# Reshaping a nanobody against an ABC transporter ATP-binding protein

The nanobody covers a surface of helices, loops and a little strand on an ABC transporter ATP-binding protein from Pseudomonadota. Hydrophobic side chains lie there beside acidic and basic ones. All structures and outcomes here are computed by modelling the complex, rather than measured.

Target sequence: MMLRCENVNARYGPAHVLFDVSFEVPEGSLVALVGRNGVGKSTTLKTIMGLVPARSGTIHFEGRPIHRLEPFRIARIGIGYVPEERRVFSDLSIDENLEVAERPGPWSRQRIYREFPALAELRARRAGLLSGGQQQMLAIARSLATNPRLLLMDEPTEGLAPVIVGALRSLVQALRREGQTCLLAAQDLHFALATADQVLVMNKGQVTYRTSGEAARADMSPLAERLAV

Starting nanobody: QVQLQESGGGLVQPGGSLRLSCSASGSTDNIVVMGWYRQALGKQRELVANIFRNGRIKYIDSVKGRFTISRDNAKNMVYLQMNSLKPEDTAVYFCNAMSDLGGLFFVEDKYWGQGTQVTVSS

Folding the sequences together gives this model.
């Protein structure tokens, strides 16, 4: 088991946001955490990364407790994080953003440029001059360059043009085929179902429904009903 | 958390030299880039020079050949040697550090000193 969350409670400012959140991410699987914006998806990922403290409960990564570790230590043990905000080092070039992030592993800078040809084309360009879609691709590429064992992605398609969403879907499907373990937070059910091995529905800070990706693709009705509100 | 403190600013005549120093303290193990920015009155802060963890150095064109950035890792110090100073180099100079938190990218993970004034005037 790569990630195990057990009865996790968390506050965002004064508000209690996560209520006894429990779920698992098996090694080599893509688990989608779906729900409307504001139900606790981002807080769940931030709590795993130590950016929001778990008030109670436990989080284990490869059997090791991480819920009391500082964020930089959690990142160093092999968890990559692509936040919704698409943060990059704006004053560094694309190539420099990748250079400062890279660690040994199968995602070399050469492979990054092969899989992200638009980034390769613009490698000398300062990241602050990129479009939102280009910055999102760079944020994902930079996280992959760290060669994470577990990749967390928070709404990676939000606000992007359909062609970019298609490219991201293809990338995430390739990651899944290669056995990259992922936890994907998404409101976009079609994107989640195209990529997920398991689907978890979050509502009001709780995981309220679980199903396989296969079952969900065969019949979306239970998910669609739970997300309509 | 990284704390940065600059020193070495002052008043100098055109053609003169100054050396700026920046000390880093706190959680310095994650710093991947250190450098200098400057902000002239009424202007936006601009890059002057960066030094990367692997030793690679980058300057803006207007200071190449006149300014030299260097680093003493044992003391957690970064220096900017400024030669052949011009009135247009007058600005507040800020030390900057960028930290790599293994893919955590919100807040940009940049740290700034309080700044040191450099004035080039006859």
């Amino acid at each position: 088991m790569m990630l195990r969350c057990e009865n996790v409670n968390a506050r965002y400012g004064p508000a209690h946001v996560l209520f006894d959140v429990s779920f698992e991410v098996p090694e080599g699987s893509l688990v989608a955490l779906v729900g409307r914006n504001g139900v606790g998806k981002s807080t769940t990922l931030k709590t795993i990364m130590g950016l929001v403290p778990a008030r109670s409960g436990t989080i284990h990564f490869e059997g090791r407790p991480i819920h009391r570790l500082e964020p930089f230590r959690i990142a160093r043990i092999g968890i990559g994080y692509v936040p919704e905000e698409r943060r990059v080092f704006s004053d560094l070039s694309i190539d420099e953003n990748l250079e400062v992030a890279e660690r040994p592993g199968p995602w070399s800078r050469q492979r990054i440029y092969r899989e992200f040809p638009a980034l390769a084309e613009l490698r000398a360009r300062r990241a602050g001059l990129l479009s939102g879609g280009q910055q999102q691709m760079l944020a994902i590429a930079r996280s992959l360059a760290t060669n994470p064992r577990l990749l967390l992605m928070d709404e990676p398609t939000e606000g992007l043009a359909p062609v970019i969403v298609g490219a991201l879907r293809s990338l995430v499907q390739a990651l899944r085929r290669e056995g990259q373990t992922c936890l994907l937070a998404a409101q976009d059910l079609h994107f989640a179902l195209a990529t997920a091995d398991q689907v978890l529905v979050m509502n009001k800070g709780q995981v309220t429904y679980r199903t396989s990706g296969e079952a969900a693709r065969a019949d979306m009705s239970p998910l669609a009903e739970r997300l309509a509100v | 958390q990284v704390q940065l403190q600059e020193s070495g600013g002052g008043l100098v005549q055109p053609g003169g030299s100054l050396r700026l120093s920046c000390s880093a303290s706190g959680s310095t193990d994650n710093i991947v880039v250190m450098g200098w920015y400057r902000q002239a009155l009424g202007k936006q802060r601009e890059l002057v020079a960066n030094i990367f963890r692997n030793g690679r150095i980058k300057y803006i064109d207007s200071v190449k050949g006149r300014f030299t950035i260097s680093r003493d890792n044992a003391k957690n110090m970064v220096y900017l040697q400024m030669n052949s100073l011009k009135p247009e180099d007058t600005a507040v100079y800020f030390c900057n550090a960028m930290s790599d938190l293994g893919g955590l990218f919100f807040v940009e993970d940049k740290y700034w000193g309080q700044g040191t004034q450099v004035t080039v005037s006859s």

Numbering is sequential along each chain. Mutations are always in the binder, whose CDR2 and CDR3 loops make most of the starting contacts.

## 1. Positions 53, 58, 101 and 104

The design with Arg53 to Gln, Lys58 to Gly, Leu101 to Ala and Leu104 to Phe is predicted to bind more weakly than the start. Gly58 loses a salt bridge to target Glu96, and Ala101 hardly reaches target Phe72. Leu104 lies against target Met49, Pro71, Ala75 and Tyr81, whereas Phe104 meets target Ala75 and Thr146. These losses probably outweigh any relief from removing Arg53's charge near target Arg76.

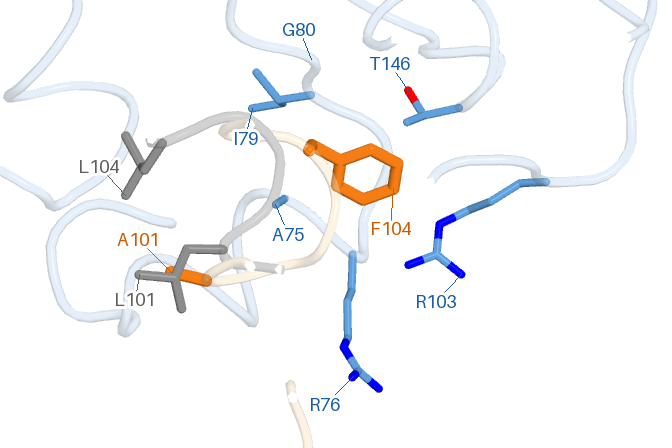
Leu104 to Phe and Leu101 to Ala near target Ala75 and Thr146, with old side chains in gray overlaid on the new pose, new ones in orange and target residues in blue. These views use one predicted model apiece and draw its polar contacts as dashes; the text follows the consensus of the predictions, so the two can differ.

## 2. Positions 98 and 106

Met98 to Lys with Phe106 to Gly appears to improve predicted binding. Lysine's long hydrocarbon stem preserves methionine's packing against target Phe89 and Leu92, while its charged tip takes over from binder Lys110 in pairing with target Asp91. Gly106 gives up target Leu51, which binder Val107 now covers. This becomes the running best.

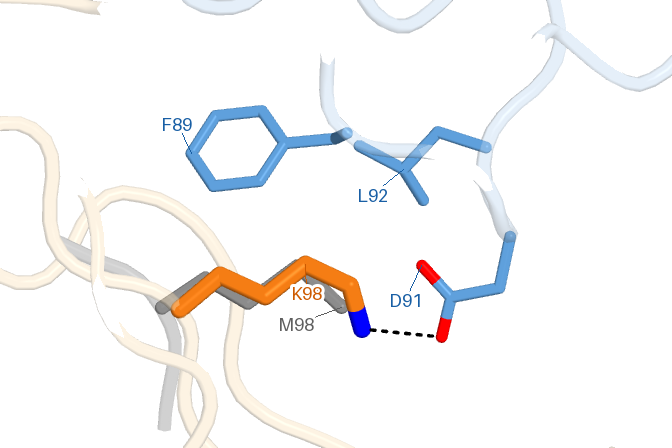
Met98 to Lys beside target Phe89, Asp91 and Leu92.

## 3. Positions 32, 52, 56 and 105

When Val32 to Ile, Phe52 to Tyr, Arg56 to Glu and Phe105 to Leu enter the running best, predicted binding declines sharply. In CDR2, Arg56 forms salt bridges with target Glu96 and Glu99, so reversing its charge probably turns attraction into repulsion. Leu105 also abandons target Phe89, Val100, Ala101 and Arg142 for Pro71 and Ala75. Ile32 and Tyr52 stay against target Val100.

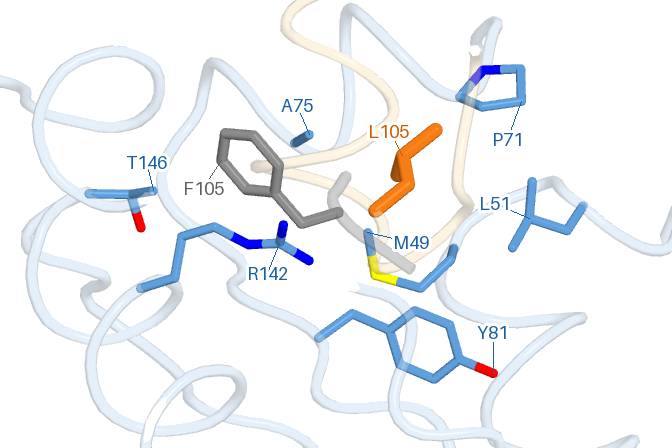
Phe105 to Leu, with target Pro71, Ala75 and Arg142.

## 4. Positions 52 and 106

With Phe52 to Tyr and Gly106 to Arg in place, the modelled target is engaged far worse than by the running best. Tyr52 hydrogen-bonds to target Glu96 and Arg106 makes a backbone hydrogen bond to target Arg87, but binder Val107 loses target Leu51. The polar gains may not repay the lost packing.

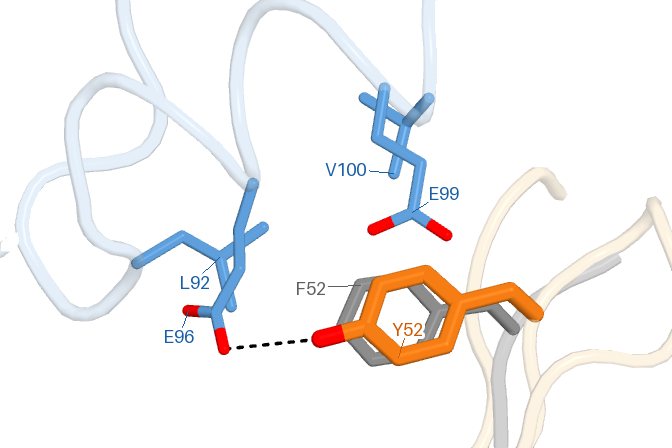
Phe52 to Tyr among target Leu92, Glu96, Glu99 and Val100.

## 5. Positions 54, 98, 106 and 107

The variant with Asn54 to Lys, Lys98 to Trp, Gly106 to Gln and Val107 to Trp is predicted to be a much weaker binder. Lys54 trades a hydrogen bond to target Glu99 for a salt bridge to target Glu102, and Gln106 meets target Pro83. However, Trp98 cannot form a salt bridge with target Asp91, and Trp107 only grazes target Leu51. The large rings may fit poorly.

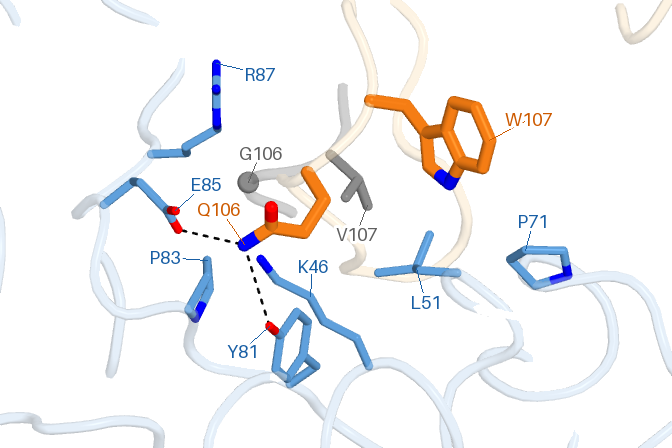
Gly106 to Gln and Val107 to Trp near target Leu51 and Pro83.

## 6. Positions 52 and 102

Phe52 to Leu with Gly102 to Phe appears to impair computed binding. Phe102 rests on target Ala75, replacing glycine's backbone hydrogen bond to target Arg103. Leu52 keeps target Val100 but moves from target Glu96 to Glu99. Binder Arg56 and Lys58 both lose their salt bridges to that Glu96, a plausible cost.

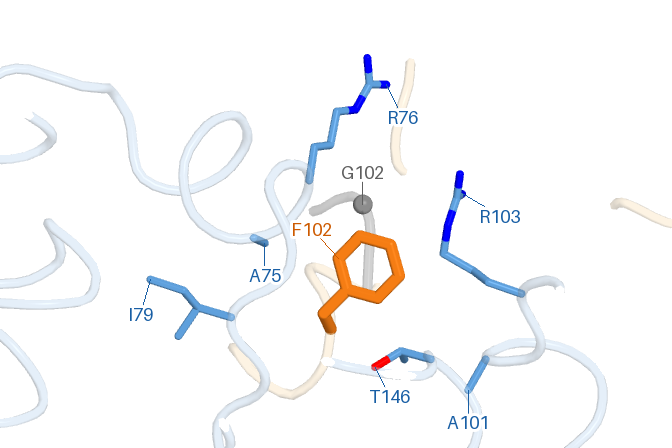
Gly102 to Phe near target Ala75 and Arg103.

## 7. Positions 100, 104 and 108

When Asp100 to Asn, Leu104 to Ile and Glu108 to Pro are introduced, predicted binding improves and the pose shifts. Glu108 has no stable partner, whereas Pro108 nestles against target Arg87, Val88, Phe89 and Arg142, with a backbone hydrogen bond to that Arg87. Proline may also stiffen CDR3.

Ile104 lies against target Met49, Leu51 and Pro71, while Asn100 makes no lasting contact. Binder Gly102 gains a backbone-to-backbone hydrogen bond with target Phe72. All three mutations carry forward.

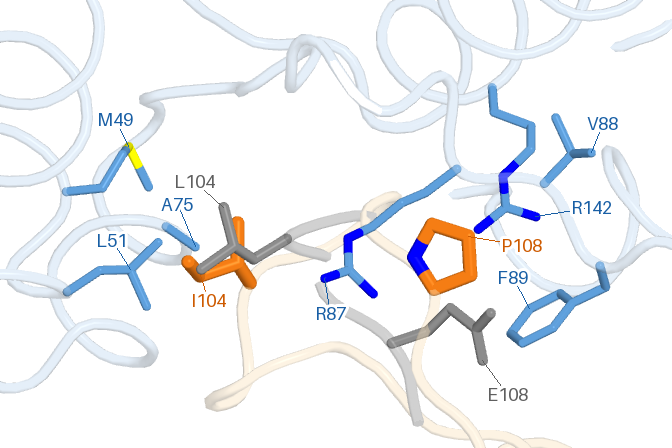
Leu104 to Ile and Glu108 to Pro, with target Met49, Leu51, Arg87 and Phe89.

## 8. Positions 56 and 110

With Arg56 to Tyr and Lys110 to Arg in place, predicted engagement is far worse than with the running best. Neutral tyrosine forfeits the salt bridges to target Glu96 and Glu99, and Arg110 merely brushes target Val88, Phe89 and Ser90. As in design 3, position 56 seems to need its positive charge.

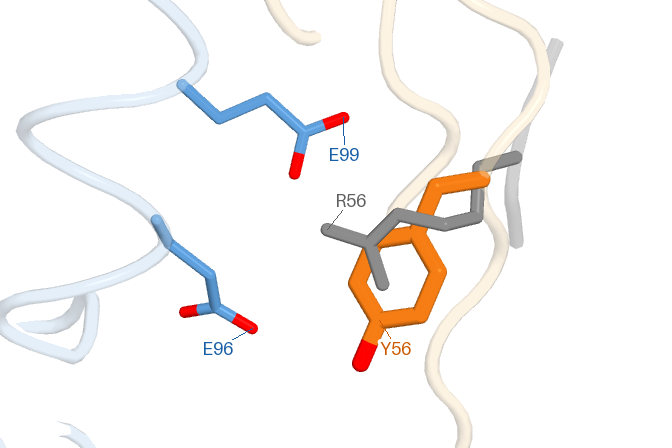
Arg56 to Tyr beside target Glu96 and Glu99.

## 9. Positions 54, 99, 102 and 107

The design with Asn54 to Gly, Ser99 to Ala, Gly102 to Asn and Val107 to Leu is a stronger predicted binder. Leucine keeps valine's contacts with target Tyr81 and Pro83 and also reaches target Leu51 and Arg87. Asn102 retains the backbone bond to target Phe72 and adds packing against target Leu51 and Pro71. Ala99, like serine, only skims target Phe89.

The broader packing may outweigh losing Asn54's hydrogen bond to target Glu99 and the bonds from binder Tyr37 and Lys98 to target Asp91. This is the new running best.

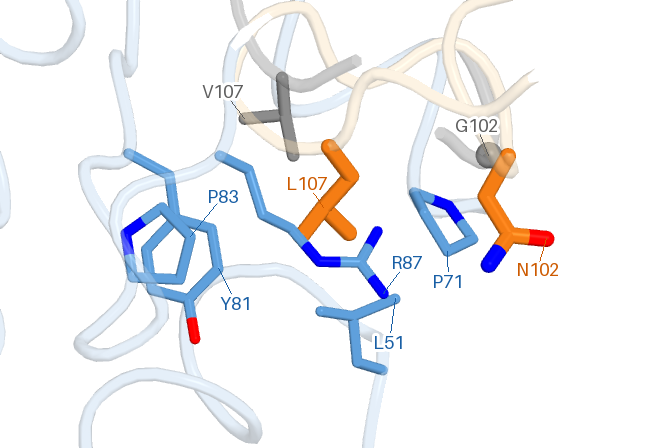
Val107 to Leu and Gly102 to Asn, with target Leu51, Pro71, Tyr81 and Pro83.

## 10. Positions 100, 101, 102 and 107

Combining Asn100 to Tyr, Leu101 to Ile, Asn102 to Glu and Leu107 to Phe appears to impair modelled binding severely. Tyr100 and Ile101 gain packing, and Glu102 pairs with target Arg103. Yet position 102 loses its backbone bond to target Phe72, and Phe107 retains only target Leu51. The displaced contacts seem to matter more than the new ones.

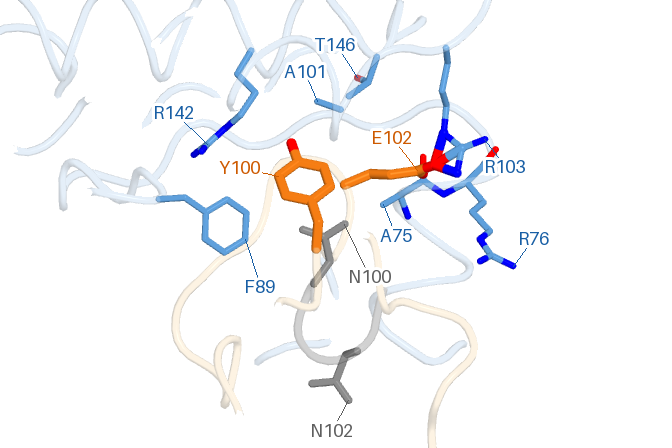
Asn102 to Glu and Asn100 to Tyr, with target Phe89, Arg103 and Arg142.

## 11. Positions 53 and 109

When Arg53 to Gly and Asp109 to Gly are introduced, predicted binding holds about steady. Before and after, position 53 has no consistent partner and position 109 only grazes target Phe89, so there is probably little to lose. Neither mutation is kept.

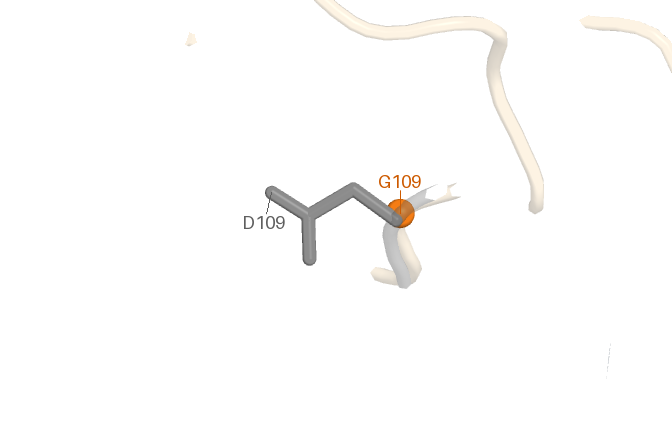
Asp109 to Gly, with no target residue close enough to draw.

## 12. Positions 58, 102 and 105

With Lys58 to His, Asn102 to Val and Phe105 to Glu in place, the target is expected to be engaged less well. Histidine, shorter and mostly neutral, loses the salt bridge to target Glu96. Val102 and Glu105 preserve their backbone hydrogen bonds but shed packing against target Leu51 and Arg103, respectively. Any of these losses could contribute.

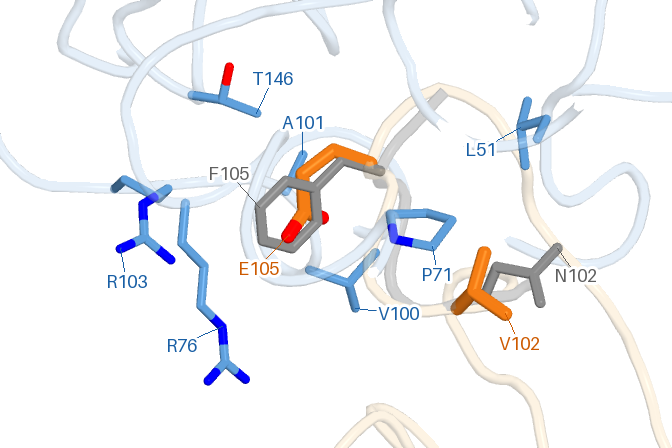
Phe105 to Glu and Asn102 to Val, with target Leu51, Pro71, Arg103 and Thr146.

## 13. Positions 57 and 101

The variant with Ile57 to Leu and Leu101 to Glu is predicted to bind about as well as the running best. Neither original residue has a steady target contact, nor does Leu57. Glu101 gains a salt bridge to target Arg87, perhaps offset by the cost of stripping water from the charges. The running best stands.

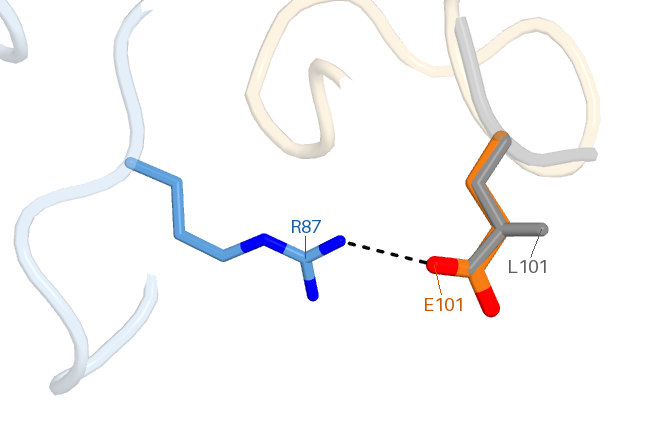
Leu101 to Glu beside target Arg87.

## 14. Positions 101 and 105

Leu101 to Glu with Phe105 to Pro appears to improve predicted binding. Glu101 again pairs with target Arg87, so comparison with design 13 points to proline, alone or together with glutamate. Pro105 keeps the backbone hydrogen bond to target Arg142 and the packing against target Thr146, but loses target Arg103. Its contacts do not explain the gain, though a stiffer loop might. Both mutations are kept.

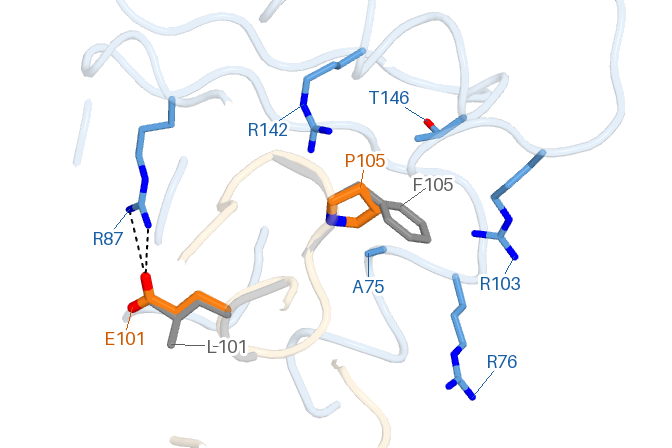
Phe105 to Pro and Leu101 to Glu, with target Arg87, Arg142 and Thr146.

## 15. Positions 50, 98, 103 and 108

When Asn50 to Met, Lys98 to Trp, Gly103 to Arg and Pro108 to Gln are introduced, computed binding falls steeply. The new methionine and arginine reach target Leu92 and Phe72, respectively, but Trp98 loses that Leu92 and Gln108 loses target Val88. Binder Asn102 and Pro105 lose their backbone bonds to the target, suggesting a disturbed CDR3 shape.

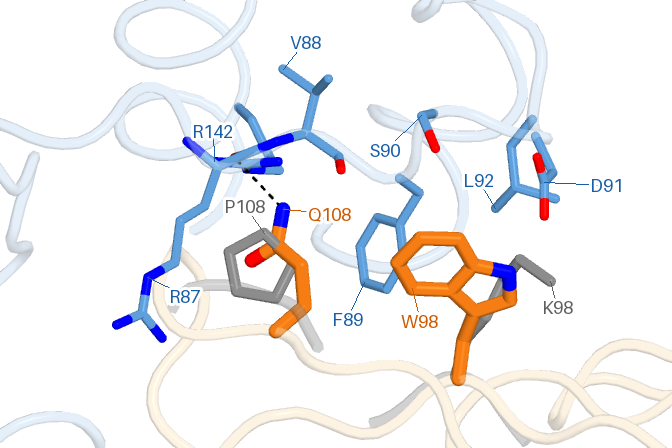
Pro108 to Gln and Lys98 to Trp, with target Arg87, Val88, Phe89 and Leu92.

## 16. Positions 56 and 98

With Arg56 to Val and Lys98 to Arg in place, predicted engagement is far worse than with the running best. Arg98 gains a salt bridge to target Asp91 but leaves target Leu92. Short, uncharged Val56 cannot pair with target Glu96 or Glu99, probably the larger cost given the other replacements there.

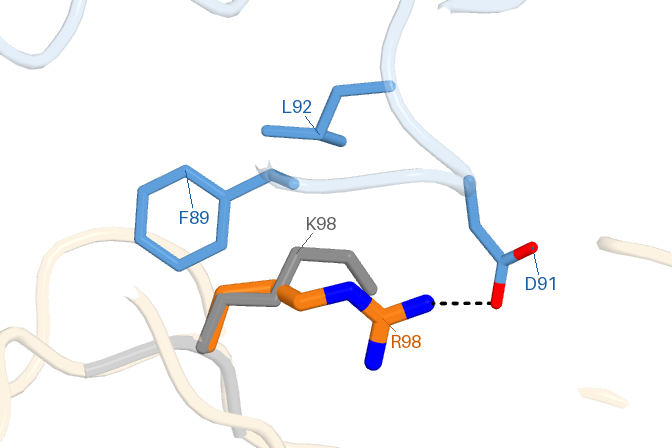
Lys98 to Arg beside target Phe89, Asp91 and Leu92.

## What the predictions favor

The overall best is design 14, which also carries the mutations of designs 2, 7 and 9. It is predicted to bind far better than the start, with a confidently modelled interface.

Its sequence: QVQLQESGGGLVQPGGSLRLSCSASGSTDNIVVMGWYRQALGKQRELVANIFRGGRIKYIDSVKGRFTISRDNAKNMVYLQMNSLKPEDTAVYFCNAKANENGIPGLPDKYWGQGTQVTVSS

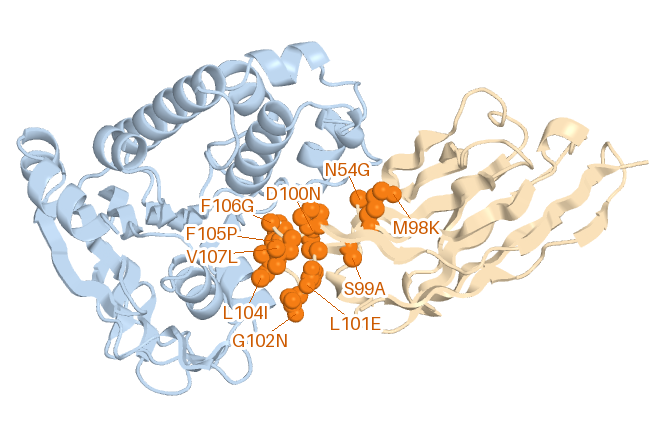
The whole complex, with the target pale blue, the binder pale orange and side chains that differ from the start as orange spheres.

In CDR2, the predictions favor positive Arg56 and Lys58 facing the target's acidic helix at Glu96 and Glu99, with binder Phe52 against target Val100. In CDR3, they favor slender Lys98 along target Phe89, Asp91 and Leu92, and aliphatic Ile104 and Leu107 on the hydrophobic patch around target Leu51 and Tyr81. Binder Asn102, Pro105 and Pro108 combine packing with backbone hydrogen bonds to target Phe72, Arg142 and Arg87, respectively.

The predictions disfavor removing the positive charge at binder position 56 or 58, replacing Phe52, and placing bulky aromatics at 98, 102, 104 or 107. Because the mutations come in groups, these preferences are inferences. An extra salt bridge need not help, and preserving the existing charge pairs while fitting CDR3 closely to the surface looks more dependable.